The target is cytochrome c from a Gammaproteobacteria bacterium.

Target sequence: MRHTSRQFRHPRHLLAGLLAGACLTMPALASEGEIEYREHTMEAIGGHMQAAADILQQKVPHQSHLSLHVNSLVAMSGIVDTLWPESSKGGDSLDAVWENPEDFAGKIDAFQDAASELKAALDGGGNLGAAFQKVGQACKGCHDDYRAE

Starting binder sequence: SQEELEARLFDKEYLEEQVAMLVEDDPDDPAVKEAKAALDAAPADDKEALKEVFNLNIDIVREMIRR

Nothing here is measured in a lab: the structures are computed, and each effect is judged from a model's score for the interface.

What follows from editing the binder Y to D at position 14 and M to L at position 21? Both lie in helix 2, Y14 against target G126 and N127, and M21 against Q133, K134 and Q137.

Prediction: The variant scores about level with the parent sequence, which is kept. D14 retains the backbone hydrogen bond to N127, while L21 touches only K134. The lost contacts appear dispensable.

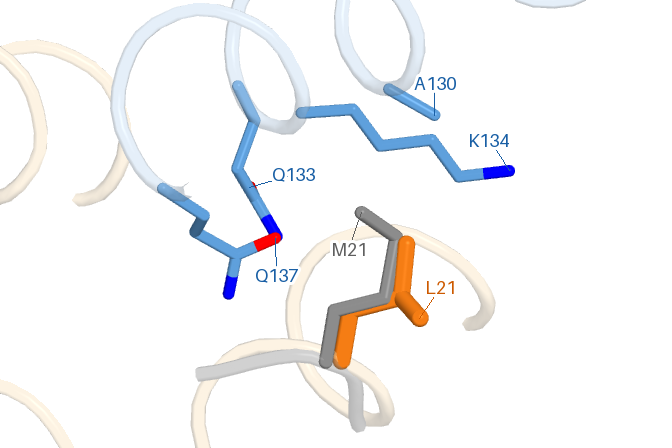
M to L at position 21 near target Q133, K134 and Q137, with the old side chain gray, the new one orange and target residues blue. The close-ups each come from a single predicted structure, whose polar contacts are dashed; the description keeps to bonds found in a majority of the models.

How does the binder respond to Q to P at position 18 and N to H at position 55? Q18 hydrogen-bonds to target N127 and meets G129, A130 and Q133; N55, in helix 4, rests on Q57.

Prediction: The modelled interface deteriorates, and the edits are dropped. H55 still holds Q57, but P18 loses N127 and G129. Proline lacks a backbone hydrogen-bond donor and may disturb helix 2.

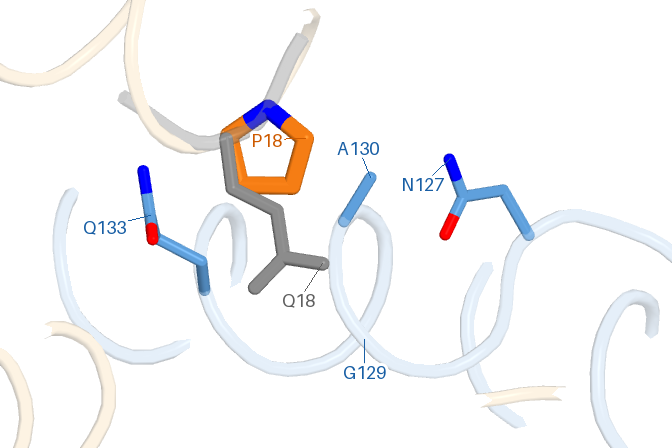
Q to P at position 18, with target N127, G129, A130 and Q133.

What about F to Y at position 10 and R to K at position 67? The binder's loop residue F10 leans on target Q58, and the backbone of terminal R67 bonds to H143 and R147.

Prediction: Predicted affinity holds steady, so neither edit is adopted. Y10 hydrogen-bonds to Q58, and K67 keeps both backbone bonds, which need no particular side chain.

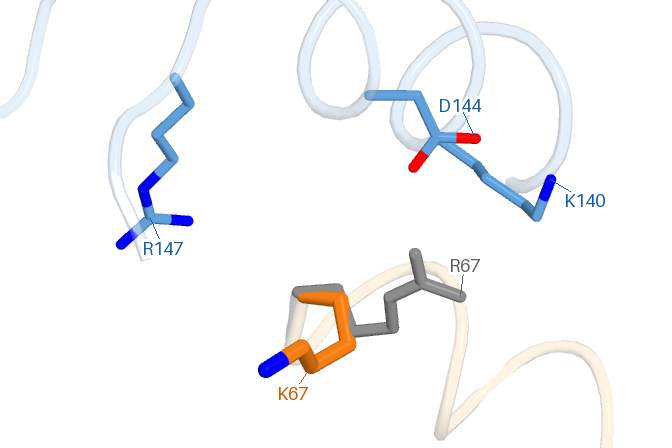
R to K at position 67, with target K140, D144 and R147.

What is the effect of I to M at position 58 and M to W at position 64? In helix 4, I58 sits against target A53, Q57 and F132, and M64 against G136, Q137 and K140.

Prediction: The score hardly moves, and the parent sequence stays. M58 also reaches L56 and W64 keeps the same partners, while a few hydrogen bonds disappear elsewhere. Both sites seem to accept these nonpolar replacements.

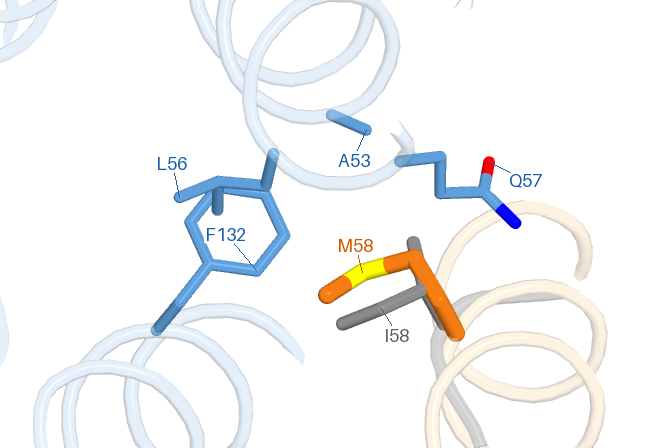
I to M at position 58, with target A53, L56, Q57 and F132.

How do Y to F at position 14 and I to P at position 58 fare? Y14 lies along the target's G126–N127 loop, and I58 meets A53, Q57 and F132.

Prediction: The variant is far inferior by the score and is discarded. The model cannot place it reliably, so its contacts are unknown. Proline within helix 4 is the likelier cause, since position 14 has already tolerated aspartate.

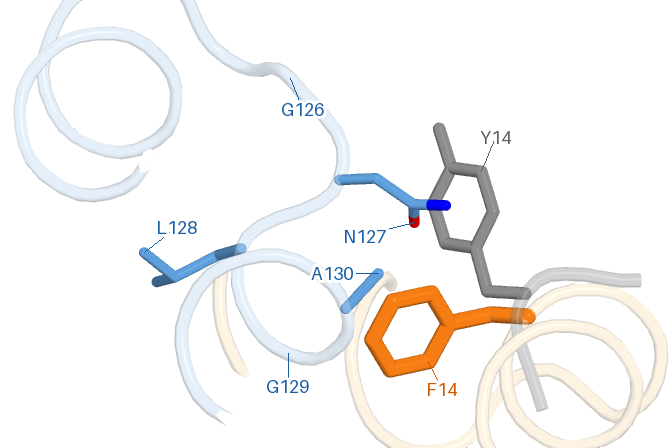
Y to F at position 14, with target residues G126 through A130.

What happens with K to I at position 51 and I to F at position 65? Both are in helix 4, where K51 hydrogen-bonds to target Q58 and I65 touches only M49.

Prediction: The pair is predicted to boost binding, and the variant becomes the parent sequence. I51 only grazes Q58, whereas F65 contacts M49, Q50, F132 and C139. The ring probably fills a largely hydrophobic recess that isoleucine cannot span, though the two edits are not separated.

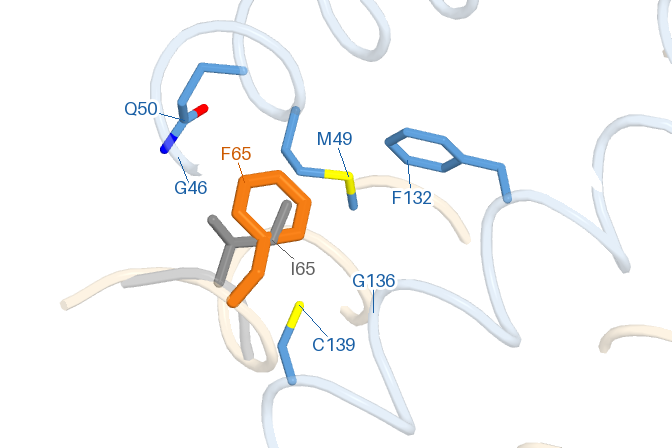
I to F at position 65, with target M49, Q50, F132 and C139.

What comes of I to F at position 58 and F to N at position 65? I58 and F65 share target F132, with I58 also on A53 and Q57, and F65 on M49, Q50 and C139.

Prediction: Predicted affinity falls sharply, and the variant is set aside. F58 adds L56 and G129, but N65 retains only M49. A small polar amide likely suits the recess poorly, and the ring at 58 may also crowd its neighbours.

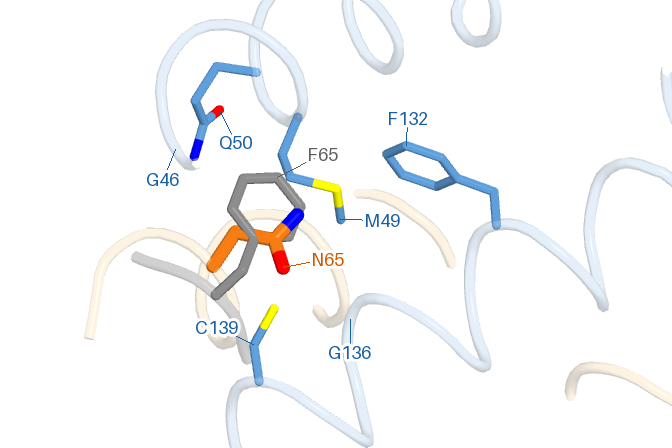
F to N at position 65, with target M49, Q50, F132 and C139.

Where do Q to N at position 2 and F to Y at position 10 lead? Q2, in helix 1, touches target Q63, and F10 touches Q58.

Prediction: The modelled interface is about as good as before, and the parent sequence stands. The shorter N2 all but loses Q63, and Y10 again bonds to Q58. Neither contact seems to matter much.

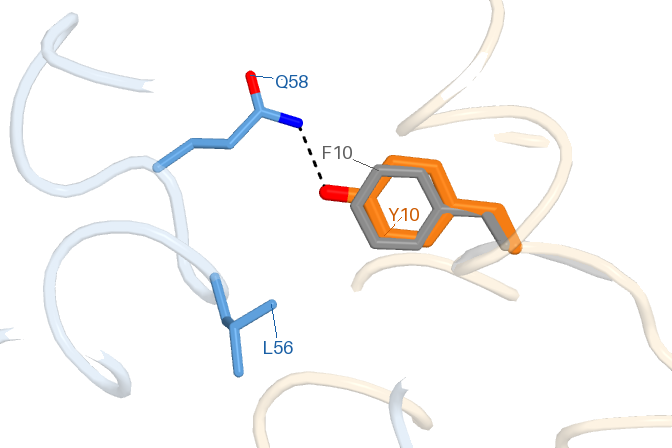
F to Y at position 10, with target L56 and Q58.

How does the binder take F to W at position 54 and I to H at position 58? One helical turn apart, F54 rests on target L56, and I58 on A53, Q57 and F132.

Prediction: This is a much poorer predicted binder and is not kept. W54 bonds to the L56 backbone and reaches G129, and H58 adds L56, while binder residues 9, 18 and 55 lose contacts. Two rings, one of them polar, may fit this hydrophobic patch badly.

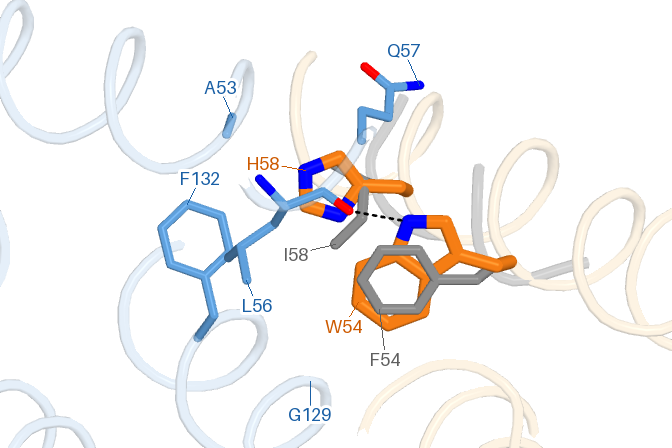
F to W at position 54 and I to H at position 58, with target A53, L56, Q57 and F132.

What results from R to V at position 8 and R to M at position 62? R8, in helix 1, bonds to the backbone of target A121 and L122. R62, in helix 4, hydrogen-bonds to Q50, Q57 and the A53 backbone and forms a salt bridge with D54, despite lying near positive K59.

Prediction: The edits are predicted to diminish binding and are left behind. V8 touches L128, and M62 lies against M49, Q50, A53 and F132, while F65 slips off Q50 and F132. Nonpolar contact apparently cannot replace the arginines' polar bonds.

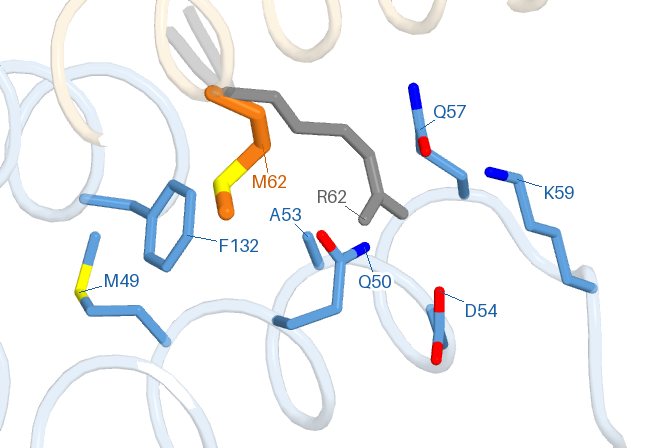
R to M at position 62, with target M49, Q50, A53, D54 and Q57.

What do R to K at position 62 and F to I at position 65 do? R62 links target Q50, A53, D54 and Q57, and F65 occupies the recess by M49 and F132.

Prediction: The variant is inferior by the score, so the parent sequence remains. K62 preserves the D54 salt bridge but loses Q57, and I65 reaches only M49. Lysine's more limited hydrogen bonding and the missing ring could each contribute.

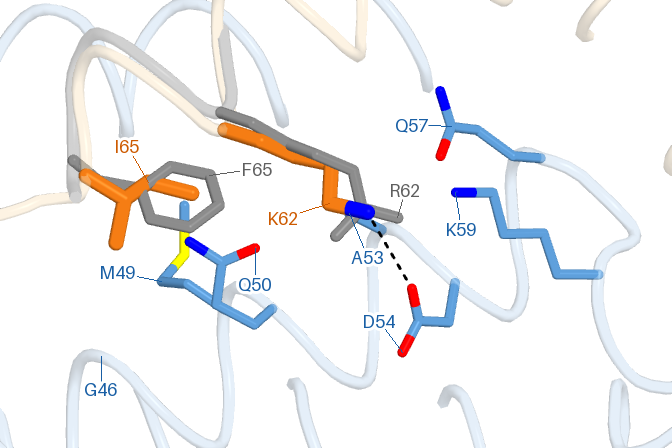
R to K at position 62 and F to I at position 65, with target M49, Q50, D54 and Q57.

What if the edits are I to Y at position 58 and R to Y at position 62? Both old residues contact target A53 and Q57, with I58 also on F132 and R62 on Q50 and D54.

Prediction: Predicted affinity falls, and neither edit is retained. Y58 gains L56 and a bond to the G129 backbone, but Y62 merely rests on Q50. Losing the arginine's network probably outweighs those additions.

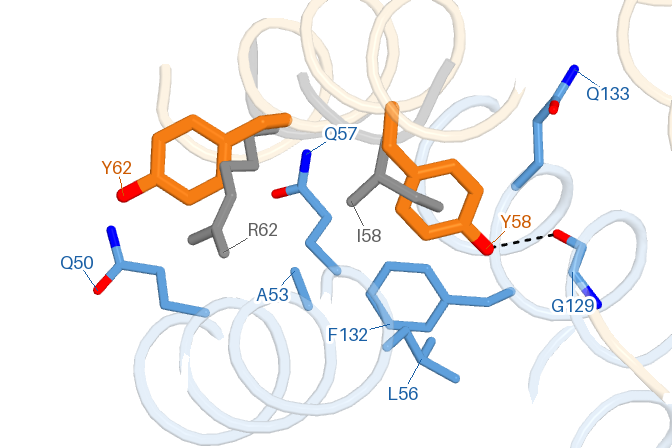
I to Y at position 58 and R to Y at position 62, with target Q50, A53, Q57, G129 and F132.

How do R to A at position 8 and Q to R at position 18 play out? R8 bonds to the backbone of target A121 and L122, while Q18 bonds to N127 and lies over G129 and A130.

Prediction: The modelled interface deteriorates greatly, and the variant is dropped. A8 scarcely reaches the target, and R18 keeps G129 and A130 without bonding to N127. The lost backbone anchor, a long charged side chain over small nonpolar residues, or both may be responsible.

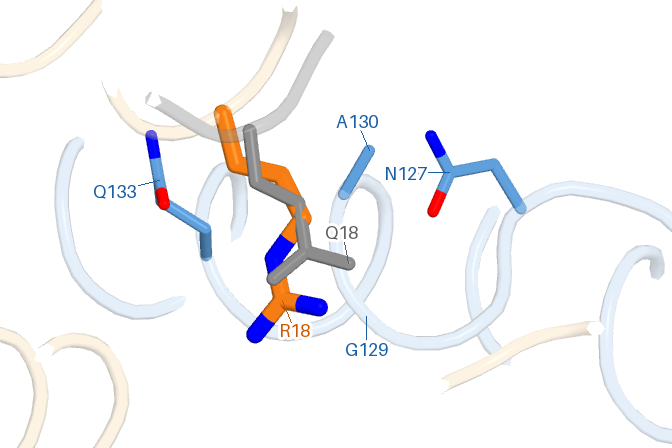
Q to R at position 18, with target N127, G129, A130 and Q133.

What is the outcome of R to H at position 62 and R to E at position 67? R62 engages target Q50, A53, D54 and Q57, while R67 now only brushes H143 and R147.

Prediction: The pair is predicted to diminish binding severely and is not carried forward. H62 keeps just a hydrogen bond to Q50, and E67 remains marginal. Histidine, shorter and mostly uncharged, is the likelier cause, although the charge reversal at 67 may contribute.

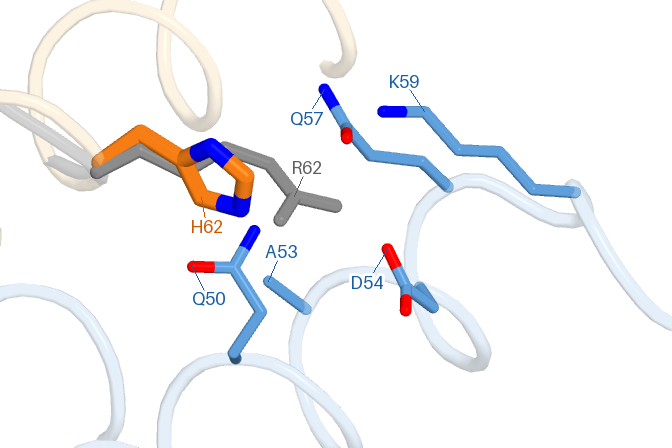
R to H at position 62, with target Q50, A53, D54, Q57 and K59.

What follows from Q to M at position 18 and R to V at position 67? Q18 bonds to target N127 beside G129 and A130, and R67 makes little contact with H143 and R147.

Prediction: This is a better predicted binder, and it becomes the parent sequence. M18 gives up the N127 bond but keeps G129, A130 and its backbone bond to Q133. V67 touches E43, and binder M21 gains contacts with A130 and Q137. Methionine may suit the small nonpolar surface, but either edit could supply the gain.

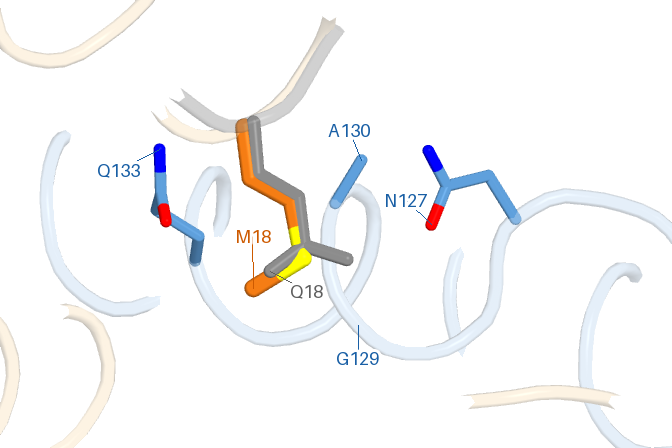
Q to M at position 18, with target N127, G129, A130 and Q133.

How does the binder fare with E to Q at position 6 and F to W at position 10? E6, in helix 1, and F10 both lean on target Q58.

Prediction: Predicted affinity is essentially unchanged, and the parent sequence is kept. Q6 only skims Q58 and Q63, while W10 takes over the contact with Q58. This edge seems indifferent to which aromatic ring it meets.

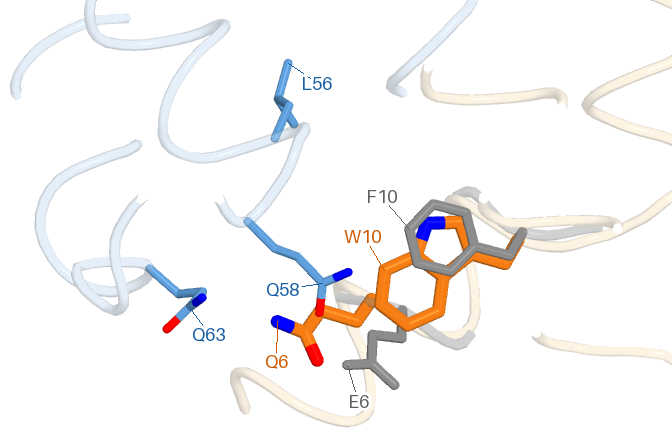
E to Q at position 6 and F to W at position 10, with target L56, Q58 and Q63.

What about E to Q at position 17 and I to T at position 58? E17, in helix 2, bonds to target N127 and touches A130; I58 meets A53, Q57 and F132.

Prediction: The variant roughly ties with the parent sequence and does not replace it. Q17 keeps both contacts, so the charge appears unnecessary. T58 retains only Q57, suggesting that position 58 need not be fully packed.

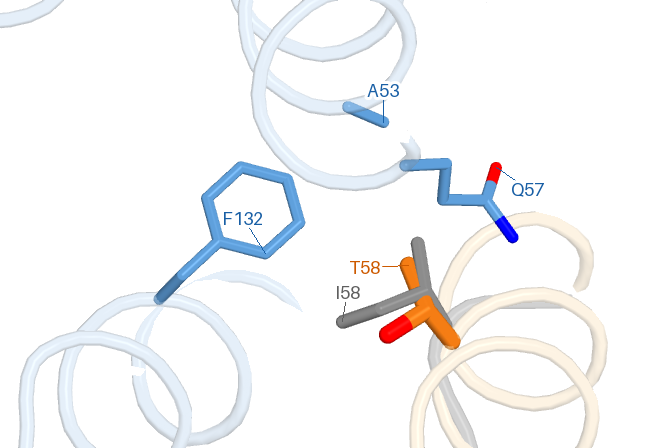
I to T at position 58, with target A53, Q57 and F132.

What comes of L to F at position 9 and Y to L at position 14? L9, in helix 1, nestles against target L56 and L128, and Y14 covers G126 and N127.

Prediction: The result is a poorer predicted binder, and the edits are discarded. F9 keeps both leucines, and L14 loses G126. Aspartate at 14 loses G126 without evident cost, so the contacts offer no clear explanation; F9 may be too bulky.

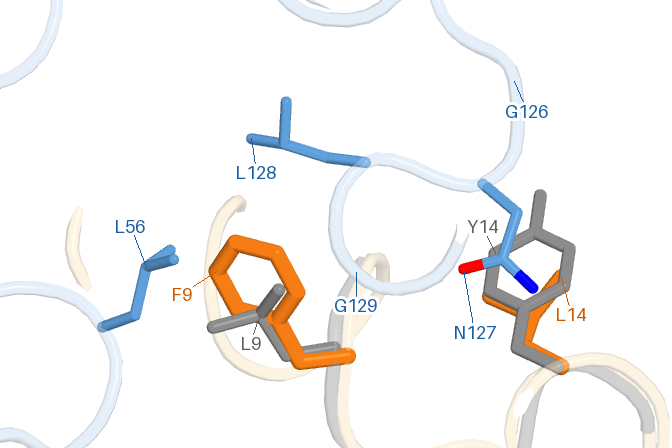
L to F at position 9 and Y to L at position 14, with target L56, G126, N127 and L128.

What happens with I to L at position 58 and R to S at position 66? I58 contacts target A53, Q57 and F132, while R66, in the binder's tail, hardly reaches R147.

Prediction: The score stays about the same, and so does the parent sequence. L58 adds L56, and S66 only brushes Q50. Leucine seems an equivalent fit at 58, and position 66 looks peripheral.

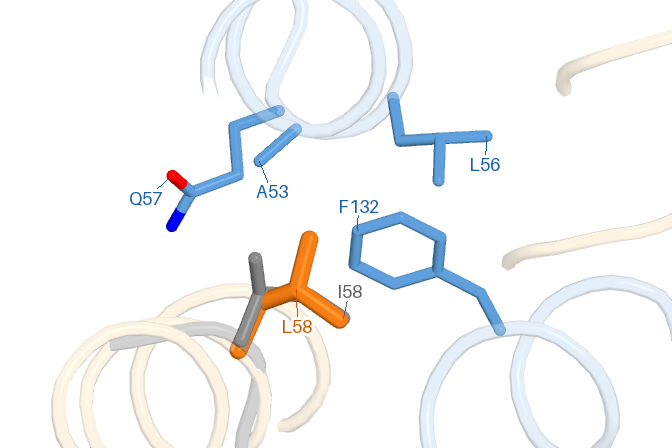
I to L at position 58, with target A53, L56, Q57 and F132.

The best design overall carries Q to M at position 18, K to I at position 51, I to F at position 65 and R to V at position 67. It is a better predicted binder than the start, with a confidently modelled interface.

Final binder sequence: SQEELEARLFDKEYLEEMVAMLVEDDPDDPAVKEAKAALDAAPADDKEALIEVFNLNIDIVREMFRV

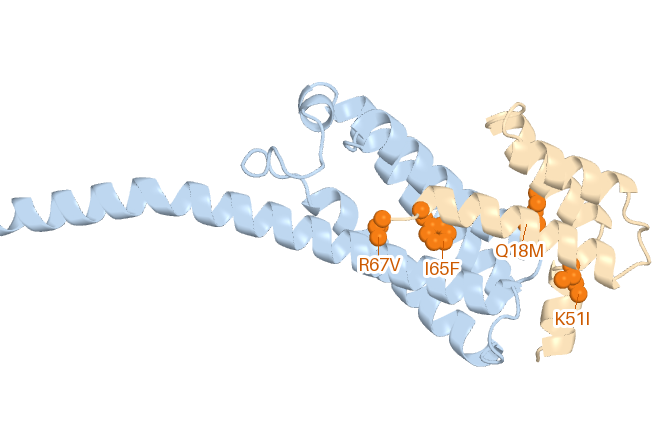
The final complex, with the target pale blue, the binder pale orange and side chains that differ from the start as orange spheres.

Because every variant pairs two edits, each position's role is an inference. The predictions favor a helix 4 that presents phenylalanine at 65 to target M49, F132 and C139, and arginine at 62 to Q50, D54 and Q57. Elsewhere in the binder, they favor arginine at 8 for the target's A121 and L122 backbone, leucine at 9 against L56 and L128, and methionine at 18 over G129 and A130. Position 58 accepts isoleucine, leucine, methionine or threonine, while positions 2, 6, 10, 17 and 66 tolerate the edits tried. The predictions argue against proline within the contacting helices, rings at 58, smaller side chains at 65, arginine at 18, and replacing R8 or R62.